Designing a minibinder against a Paenibacillus ESAT-6-like protein

The surface we are covering lies along the helices of an ESAT-6-like protein from Paenibacillus and takes in a tryptophan on a connecting loop. Aromatic and aliphatic side chains make up much of it, with small alanines and charged residues among them.

Here is the target: MPTPSEIRGNAAAVNAAADEIRRAEARYRTEVSAAASWWQGEAGKAFADSYKEIQADINRLLSKMDGLESSLKGLAGDVQRADDERRRKLEEERRRAQEQEQRRREEEARKSAGRR

And here is our starting minibinder, 71 residues long: GFIEEAKDSLKELKKKNKNPDYKDLIDFGEDWLDELEEEAEDEDSPSVALNAMLVVRLVKKTLKKAGSIDQ

The predicted pose of the binder on its target:
């Protein structure tokens, strides 16, 4: 089971990958815009339509990556809460064990003193 | 690398291209890949790899919409 820190690291990696895609898309858009005026008529329409479809695909991918990042952050929070509950239960168990051991020692001491 | 694979893809599209009027589109893609190769400090970086793939995809989709290659 990954730790909350590991899950948050994965979320950060997804965001970093999305930033790389945004940078690549910005360069791509600039180059396409510079070249688009060369193409007129049916060729220009096919070129523009092709770019629009690719742009939509990139935006859809980025949206899915944003969703994955959010889901990973939520999962990290859920795991953190479960770990905190487990830790709290272990602390309570340890406290009870210490109290039981103290009572046992007091009982033994009382028995020893009473035999005299 | 990724740029070499993209260049190979454009060569295949050039072989499949039925309409010589679209040769300039493929040449544009090849010129763009040459520019990426010249300017890249790391040809295997994610940004370079993605741009190389997008060039091929743009050329291929345009040829398909134009009916210049099979869909």
């Amino acid at each position: 089971m990954p730790t909350p820190s590991e899950i948050r690291g994965n979320a950060a990696a997804v965001n970093a990958a999305a930033d790389e895609i945004r940078r690549a898309e910005a360069r791509y858009r600039t180059e396409v815009s510079a070249a688009a005026s060369w193409w007129q008529g049916e060729a220009g329409k096919a070129f523009a339509d092709s770019y629009k479809e690719i742009q939509a695909d990139i935006n859809r991918l980025l949206s899915k990556m944003d969703g994955l990042e959010s889901s990973l952050k939520g999962l990290a929070g859920d795991v953190q809460r479960a770990d905190d509950e487990r830790r709290r239960k272990l602390e309570e168990e340890r406290r009870r064990a210490q109290e039981q051991e103290q009572r046992r020692r007091e009982e033994e001491a009382r028995k020893s003193a009473g035999r005299r | 690398g990724f740029i070499e694979e993209a260049k190979d893809s454009l060569k295949e599209l050039k072989k499949k291209n039925k309409n010589p009027d679209y040769k300039d589109l493929i040449d544009f893609g090849e010129d763009w890949l040459d520019e990426l190769e010249e300017e890249a400090e790391d040809e295997d970086s994610p940004s370079v790899a993605l741009n190389a793939m997008l060039v091929v995809r743009l050329v291929k989709k345009t040829l398909k919409k134009a009916g210049s290659i099979d869909q």

Every structure and outcome here is a model's prediction, and none comes from an experiment.

The binder's second helix lies against target Tyr28, Trp38, Trp39 and Phe47, while its third reaches from target Ile21 and Ala24 across to Ser50 and Glu53. Each step makes mutations in the working design, meaning the best binder so far. Mutated residues always belong to the binder, and the partners they touch to the target.

1. We begin with Phe28Met and Glu35Pro in the second helix, and Leu50Tyr and Arg57Ser in the third. Phe28 rests on target Ala35, Trp38 and Phe47, Glu35 sits near Glu31, Leu50 covers Ile21 and Ala24, and Arg57 touches Ile54. Predicted affinity falls sharply, and the model cannot place the binder reliably. A helix-breaking proline is one suspect among the four changes.

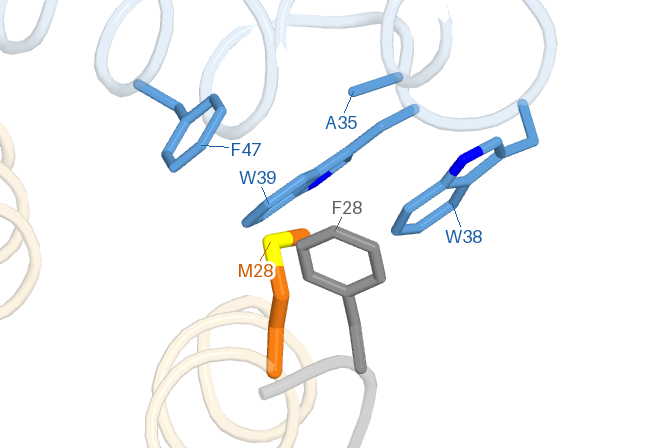
Phe28Met, with the old side chain gray, the new one orange, and target Ala35, Trp38, Trp39 and Phe47 blue. Each close-up shows one of several predicted models, with close polar atoms joined by dashes; a bond that most other predictions lack is treated as absent in the text.

2. Next come Leu58Thr and Lys61Leu, in the third helix. Leu58 nestles among target Tyr28, Phe47, Ser50, Tyr51 and Ile54, while Lys61 lies over Ser50 and Ile54 and forms a salt bridge with Glu53. The pair is inferior by the score. No dependable structure emerges, though losing both hydrophobic bulk and a charge pair could be the cost.

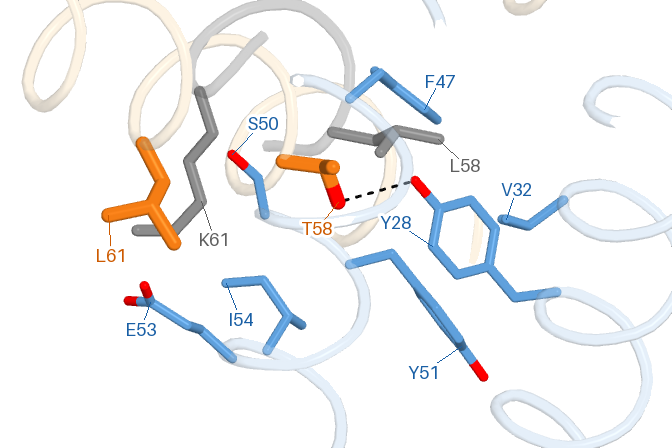
Leu58Thr and Lys61Leu beside target Tyr28, Phe47, Glu53 and Ile54.

3. Arg57Leu and Lys61Tyr replace two positive residues that lean on target Ile54, the lysine also pairing with Glu53. By the model, this variant is far less likely to bind. Its placement is uncertain, but removing positive charge near a glutamate may contribute.

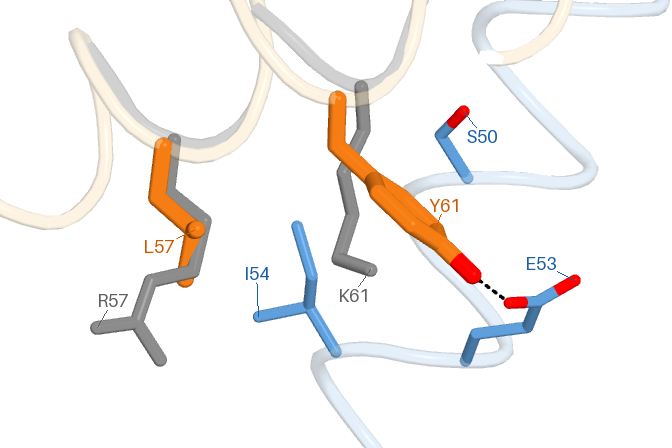
Lys61Tyr and Arg57Leu near target Ser50, Glu53 and Ile54.

4. Tyr22Val changes a loop residue touching target Ala43, and Leu54Ile a third-helix residue touching Tyr28 and Ile58. There is a large fall in predicted affinity, with no trustworthy pose. Both newcomers branch close to the backbone and may fail to reach the old partners.

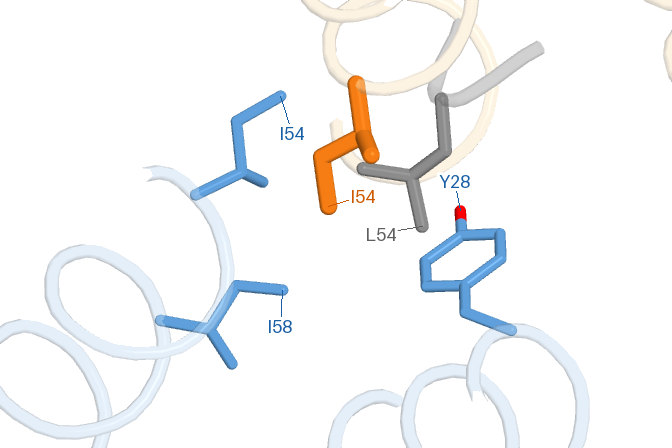
Leu54Ile with target Tyr28, Ile54 and Ile58.

5. This step combines Leu50Ala, Asn51Arg, Lys61Gly and Lys65Asn along the third helix. Leu50 and Asn51 meet target Ala24, and both lysines pair with Glu53. The result is far inferior by the score, and its contacts cannot be read with confidence. Plausibly the salt bridges are missed and glycine loosens the helix.

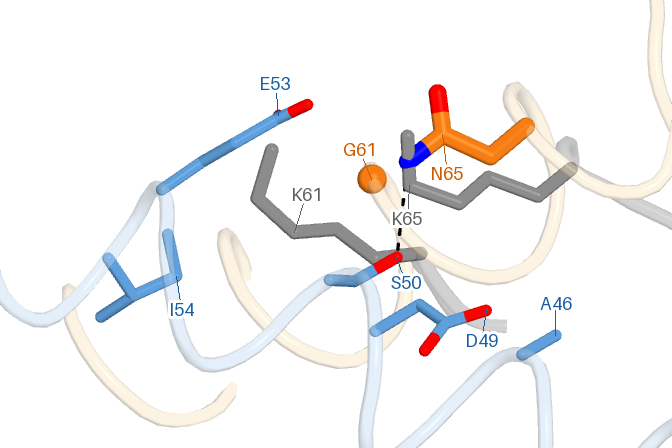
Lys65Asn and Lys61Gly near target Asp49, Ser50 and Glu53.

6. With Leu54Tyr and Arg57Met, we alter the leucine against target Tyr28 and Ile58 and the arginine against Ile54. Predicted affinity falls. The model settles on no clear arrangement, so crowding by the larger tyrosine is only a guess.

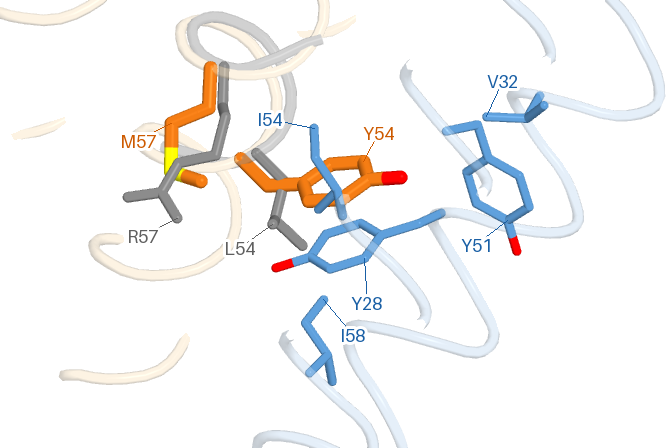
Leu54Tyr and Arg57Met beside target Tyr28, Ile54 and Ile58.

7. Leu50Ala and Leu58Ala shorten two leucines, one on target Ile21 and Ala24, the other among Tyr28, Phe47 and Tyr51. Binding becomes much less likely, by the model, and no reliable complex appears. Methyl groups probably cover too little of these nonpolar patches.

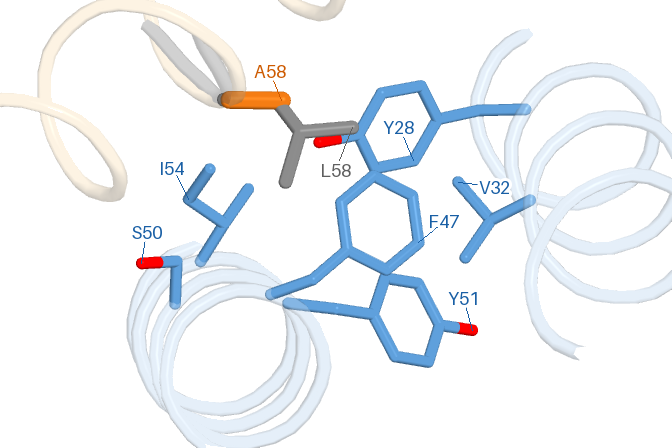
Leu58Ala, overlaid on the working design's pose, with target Tyr28, Phe47 and Tyr51.

8. Now take Leu25Lys, Leu54Ile, Val55Ala and Leu58Lys. Leu25, in the second helix, rests on target Trp39 and Phe47, while Leu54 and Leu58 press on Tyr28, which Val55 only grazes. Predicted affinity falls steeply, leaving the pose in doubt. The likely problem is placing two charges in a hydrophobic region, where they would have to shed water.

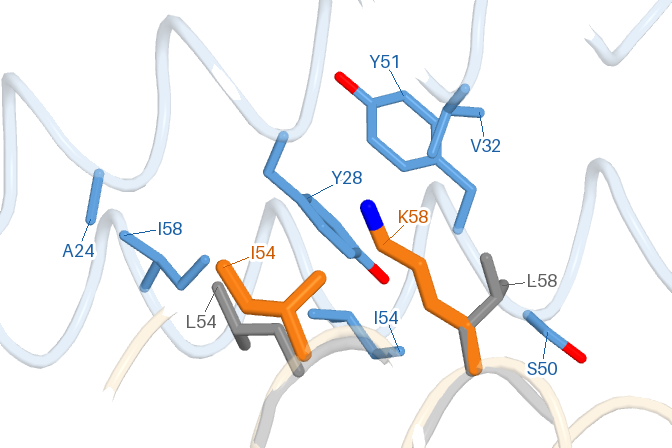
Leu58Lys and Leu54Ile, overlaid on the working design's pose, with target Tyr28, Tyr51 and Ile54.

9. Phe28Leu removes the ring lying on target Ala35, Trp38 and Phe47, and Leu50Tyr adds one where leucine meets Ile21 and Ala24. By the score, the variant is inferior. Without a firm structure, we can only suggest that position 28 misses its aromatic surface or that tyrosine fits poorly at 50.

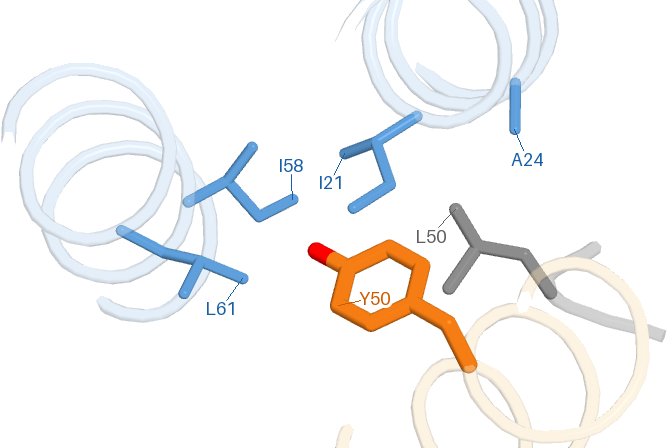
Leu50Tyr with target Ile21, Ala24, Ile58 and Leu61.

10. Leu50Glu and Leu54Lys put charges where leucines cover target Ile21, Ala24, Tyr28 and Ile58. The model finds this design far less likely to bind and gives it no convincing position. Those uncharged partners presumably offer little to repay the burial of a charge.

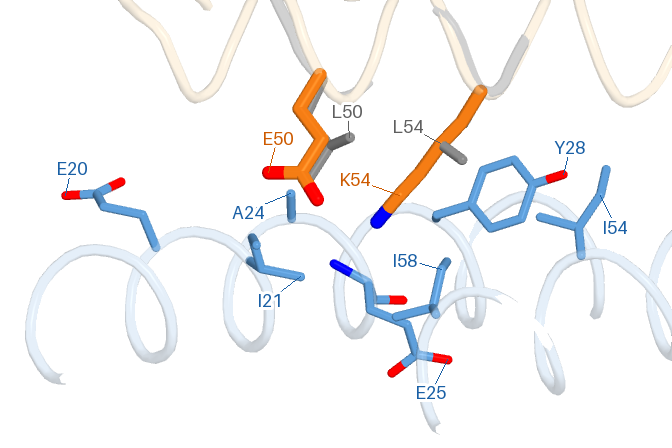
Leu54Lys and Leu50Glu, overlaid on the working design's pose, with target Ile21, Ala24 and Tyr28.

11. Still on the starting sequence, we make Phe28Trp and Arg57Lys. The phenylalanine contacts target Ala35, Trp38 and Phe47, and the arginine Ile54. Predicted affinity rises greatly, and this becomes the working design. Trp28 keeps the old partners and adds target Glu31 and Val32, while Lys57 stays on Ile54. Elsewhere, binder Ser47 gains a backbone hydrogen bond with target Glu20, and binder Asn51 bonds to the backbone of target Ala24 and touches Arg27. The broader indole ring probably fills its site better, although the two mutations are not tested apart.

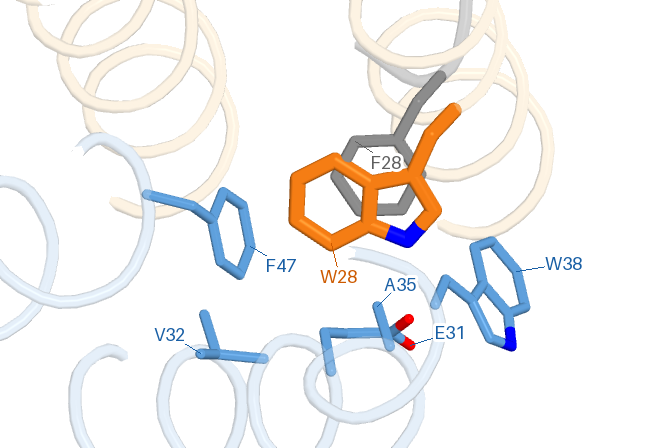
Phe28Trp among target Glu31, Val32, Ala35, Trp38 and Phe47.

12. Pro46Ile and Ser47Lys sit at the start of the third helix, where the proline touches target Glu20 and the serine makes its backbone bond to it. The variant is much inferior by the score. Ile46 reaches Ala17 and Glu20, but Lys47 merely brushes Glu20 and Ala24, without the hydrogen bond or a salt bridge. Binder Trp28 also loses target Val32, suggesting a shift that spreads along the interface.

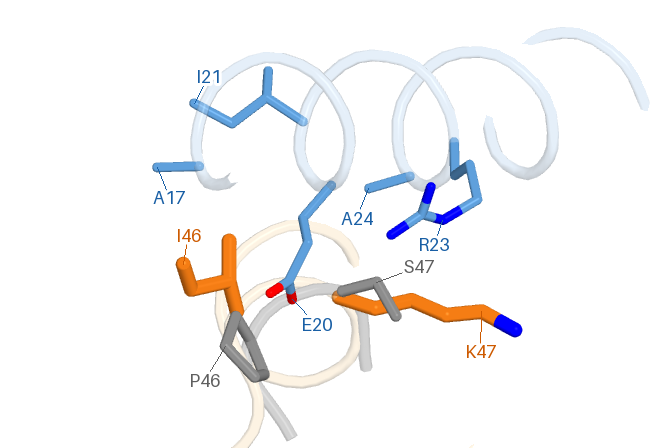
Ser47Lys and Pro46Ile near target Ala17, Glu20 and Ala24.

13. Leu58Thr and Lys61Leu return, now alongside binder Trp28 and Lys57. Leu58 sits among target Tyr28, Phe47 and their neighbours, and Lys61 pairs with Glu53. Predicted affinity is essentially unchanged, so the working design stays. Thr58 hydrogen-bonds to Tyr28 and touches Phe47, while Leu61 covers Ser50, Glu53 and Ile54 without the salt bridge. The new bond may offset the lost contacts. Since this pair is costly in step 2, its effect appears to depend on the surrounding sequence.

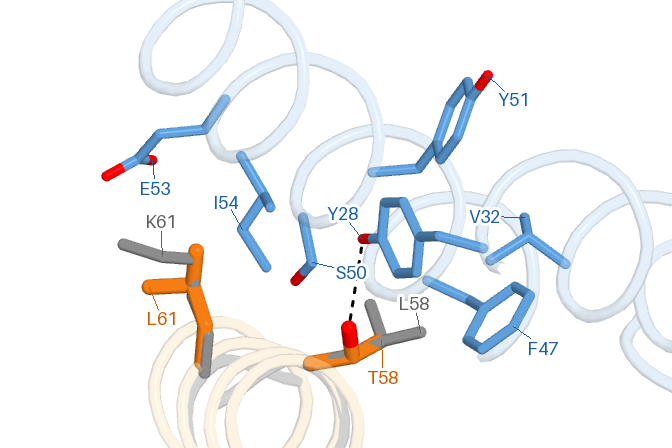
Leu58Thr and Lys61Leu with target Tyr28, Phe47, Ser50 and Glu53.

14. Consider Trp28Asp, Trp32Phe, Asn51Ile and Met53Arg. Trp28 spans the patch around target Ala35 and Phe47, Trp32 lies on Tyr28 and Glu31, Asn51 meets Ala24 and Arg27, and Met53 has no lasting partner. By the model, binding is far less likely, and the pose is unresolved. Trading a broad ring for a small acid near target Glu31 seems the likeliest cause, though it is not isolated.

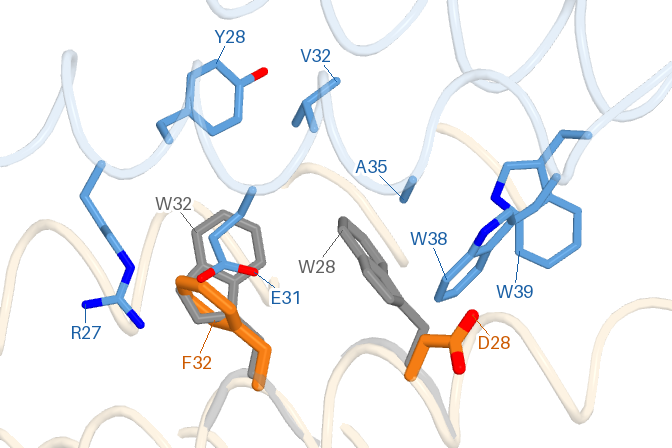
Trp32Phe and Trp28Asp, overlaid on the working design's pose, with target Tyr28, Glu31 and Trp38.

15. Glu35Leu replaces a glutamate that pairs with target Arg27 but lies near the like-charged Glu31, and Leu58Ile reshapes the leucine by Tyr28 and Phe47. Predicted affinity falls. Leu35 hardly reaches Arg27, Ile58 gains Val32 but loses Ser50, and binder Ser47 gives up its bond to target Glu20. Either the missing polar contacts or the altered packing could be responsible.

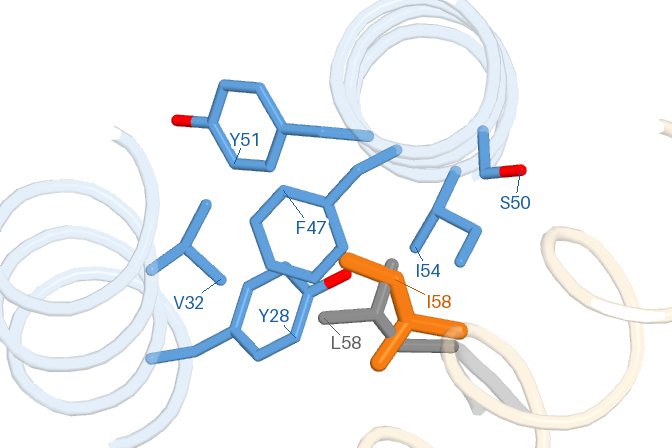
Leu58Ile among target Tyr28, Val32, Phe47 and Tyr51.

16. Ser47Thr, Leu50Asn and Asn51Gln change residues facing target Glu20, Ile21, Ala24 and Arg27, while Leu58Ala trims the leucine in the aromatic cluster. This set proves far inferior by the score. Thr47 hydrogen-bonds to Glu20 and Gln51 to Arg27, but Asn50 makes only glancing contact and Ala58 keeps Tyr28 alone. The polar bonds apparently cannot repay so much lost hydrophobic packing.

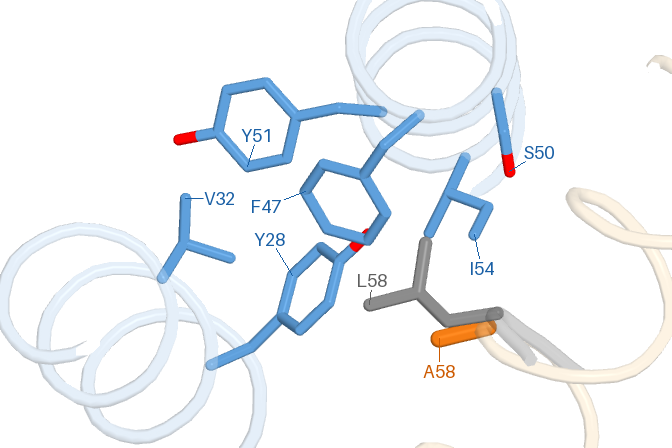
Leu58Ala with target Tyr28, Phe47, Tyr51 and Ile54.

17. Asn51Val and Leu58Ser replace the asparagine bonded to target Ala24 and the leucine against Tyr28 and Phe47. Predicted affinity falls a long way. Val51 still touches Ala24 and Arg27, and Ser58 bonds to Tyr28 and touches Phe47, but binder Glu35 loses its salt bridge to target Arg27. Serine makes the same bond as threonine, so perhaps threonine's extra methyl matters, or valine suits position 51 poorly.

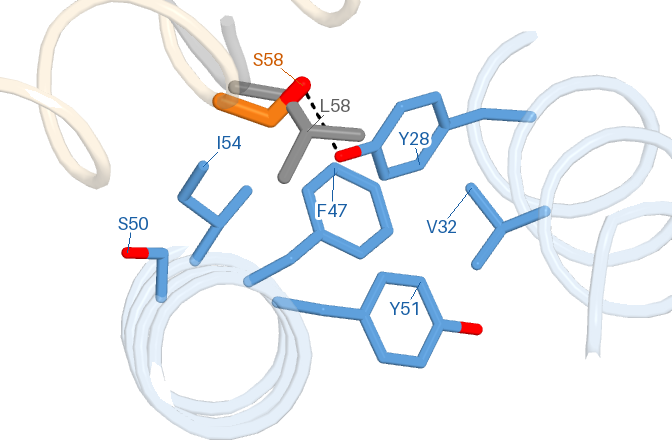
Leu58Ser beside target Tyr28, Val32 and Phe47.

18. Here Ser47Gln and Asn51Ile join Leu58Thr and Lys61Leu. Ser47 and Asn51 bond to target Glu20 and Ala24, Leu58 occupies the aromatic cluster, and Lys61 pairs with Glu53. The combination is superior by the score and becomes the working design. Gln47 hydrogen-bonds to both the backbone and side chain of Glu20 and lies along Arg23 and Ala24. Ile51 covers Ala24 and Arg27, and Thr58 and Leu61 repeat their contacts from step 13, though binder Glu35 loses its salt bridge. Because that pair alone is neutral on this background, the gain probably involves Gln47, Ile51 or both.

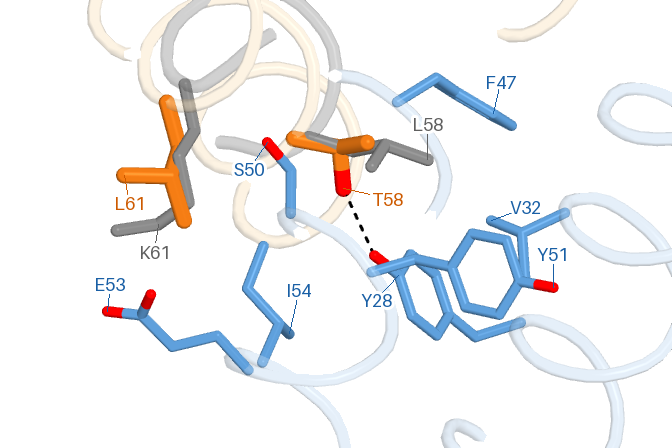
Leu58Thr and Lys61Leu against target Tyr28, Phe47, Glu53 and Ile54.

The best design overall comes from step 18 and carries Phe28Trp, Ser47Gln, Asn51Ile, Arg57Lys, Leu58Thr and Lys61Leu. Its predicted affinity is far above that of the start, and its interface is modelled with confidence.

Its sequence is: GFIEEAKDSLKELKKKNKNPDYKDLIDWGEDWLDELEEEAEDEDSPQVALIAMLVVKTVKLTLKKAGSIDQ

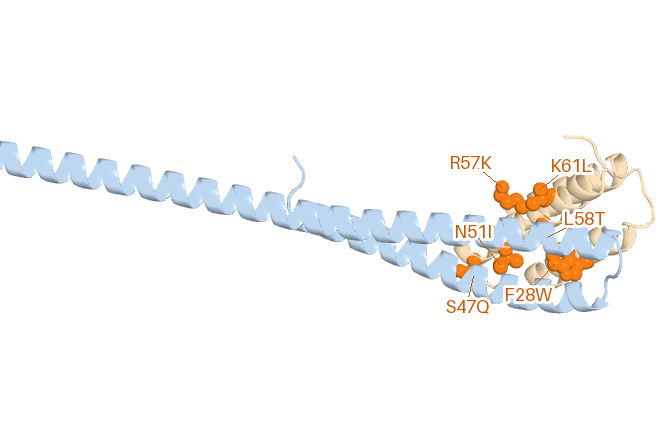
The final complex, with the target pale blue, the binder pale orange, and side chains that differ from the start as orange spheres.

So what does this target want? On the binder's second helix, the predictions favor large hydrophobic side chains: Trp28 against target Val32, Ala35, Trp39 and Phe47, flanked by binder Leu25 and Trp32. On the third, they favor leucines at 50 and 54, over target Ile21, Ala24 and Tyr28. Position 58 takes leucine or, in the improved background with binder Leu61, a threonine that bonds to target Tyr28.

Toward the edges, the favored design combines a long, neutral hydrogen-bonding side chain at 47, facing target Glu20, with isoleucine at 51. It also retains binder Glu39 paired with target Arg27, binder Lys65 with target Glu53, and binder Thr62 bonded to target Ser50.

The predictions disfavor designs with charges at binder positions 25, 28, 50, 54 or 58, alanine or serine at 58, or proline or glycine in mid-helix. Each of those warnings comes from mutations made in combination, so it describes a pattern more securely than the effect of any single residue.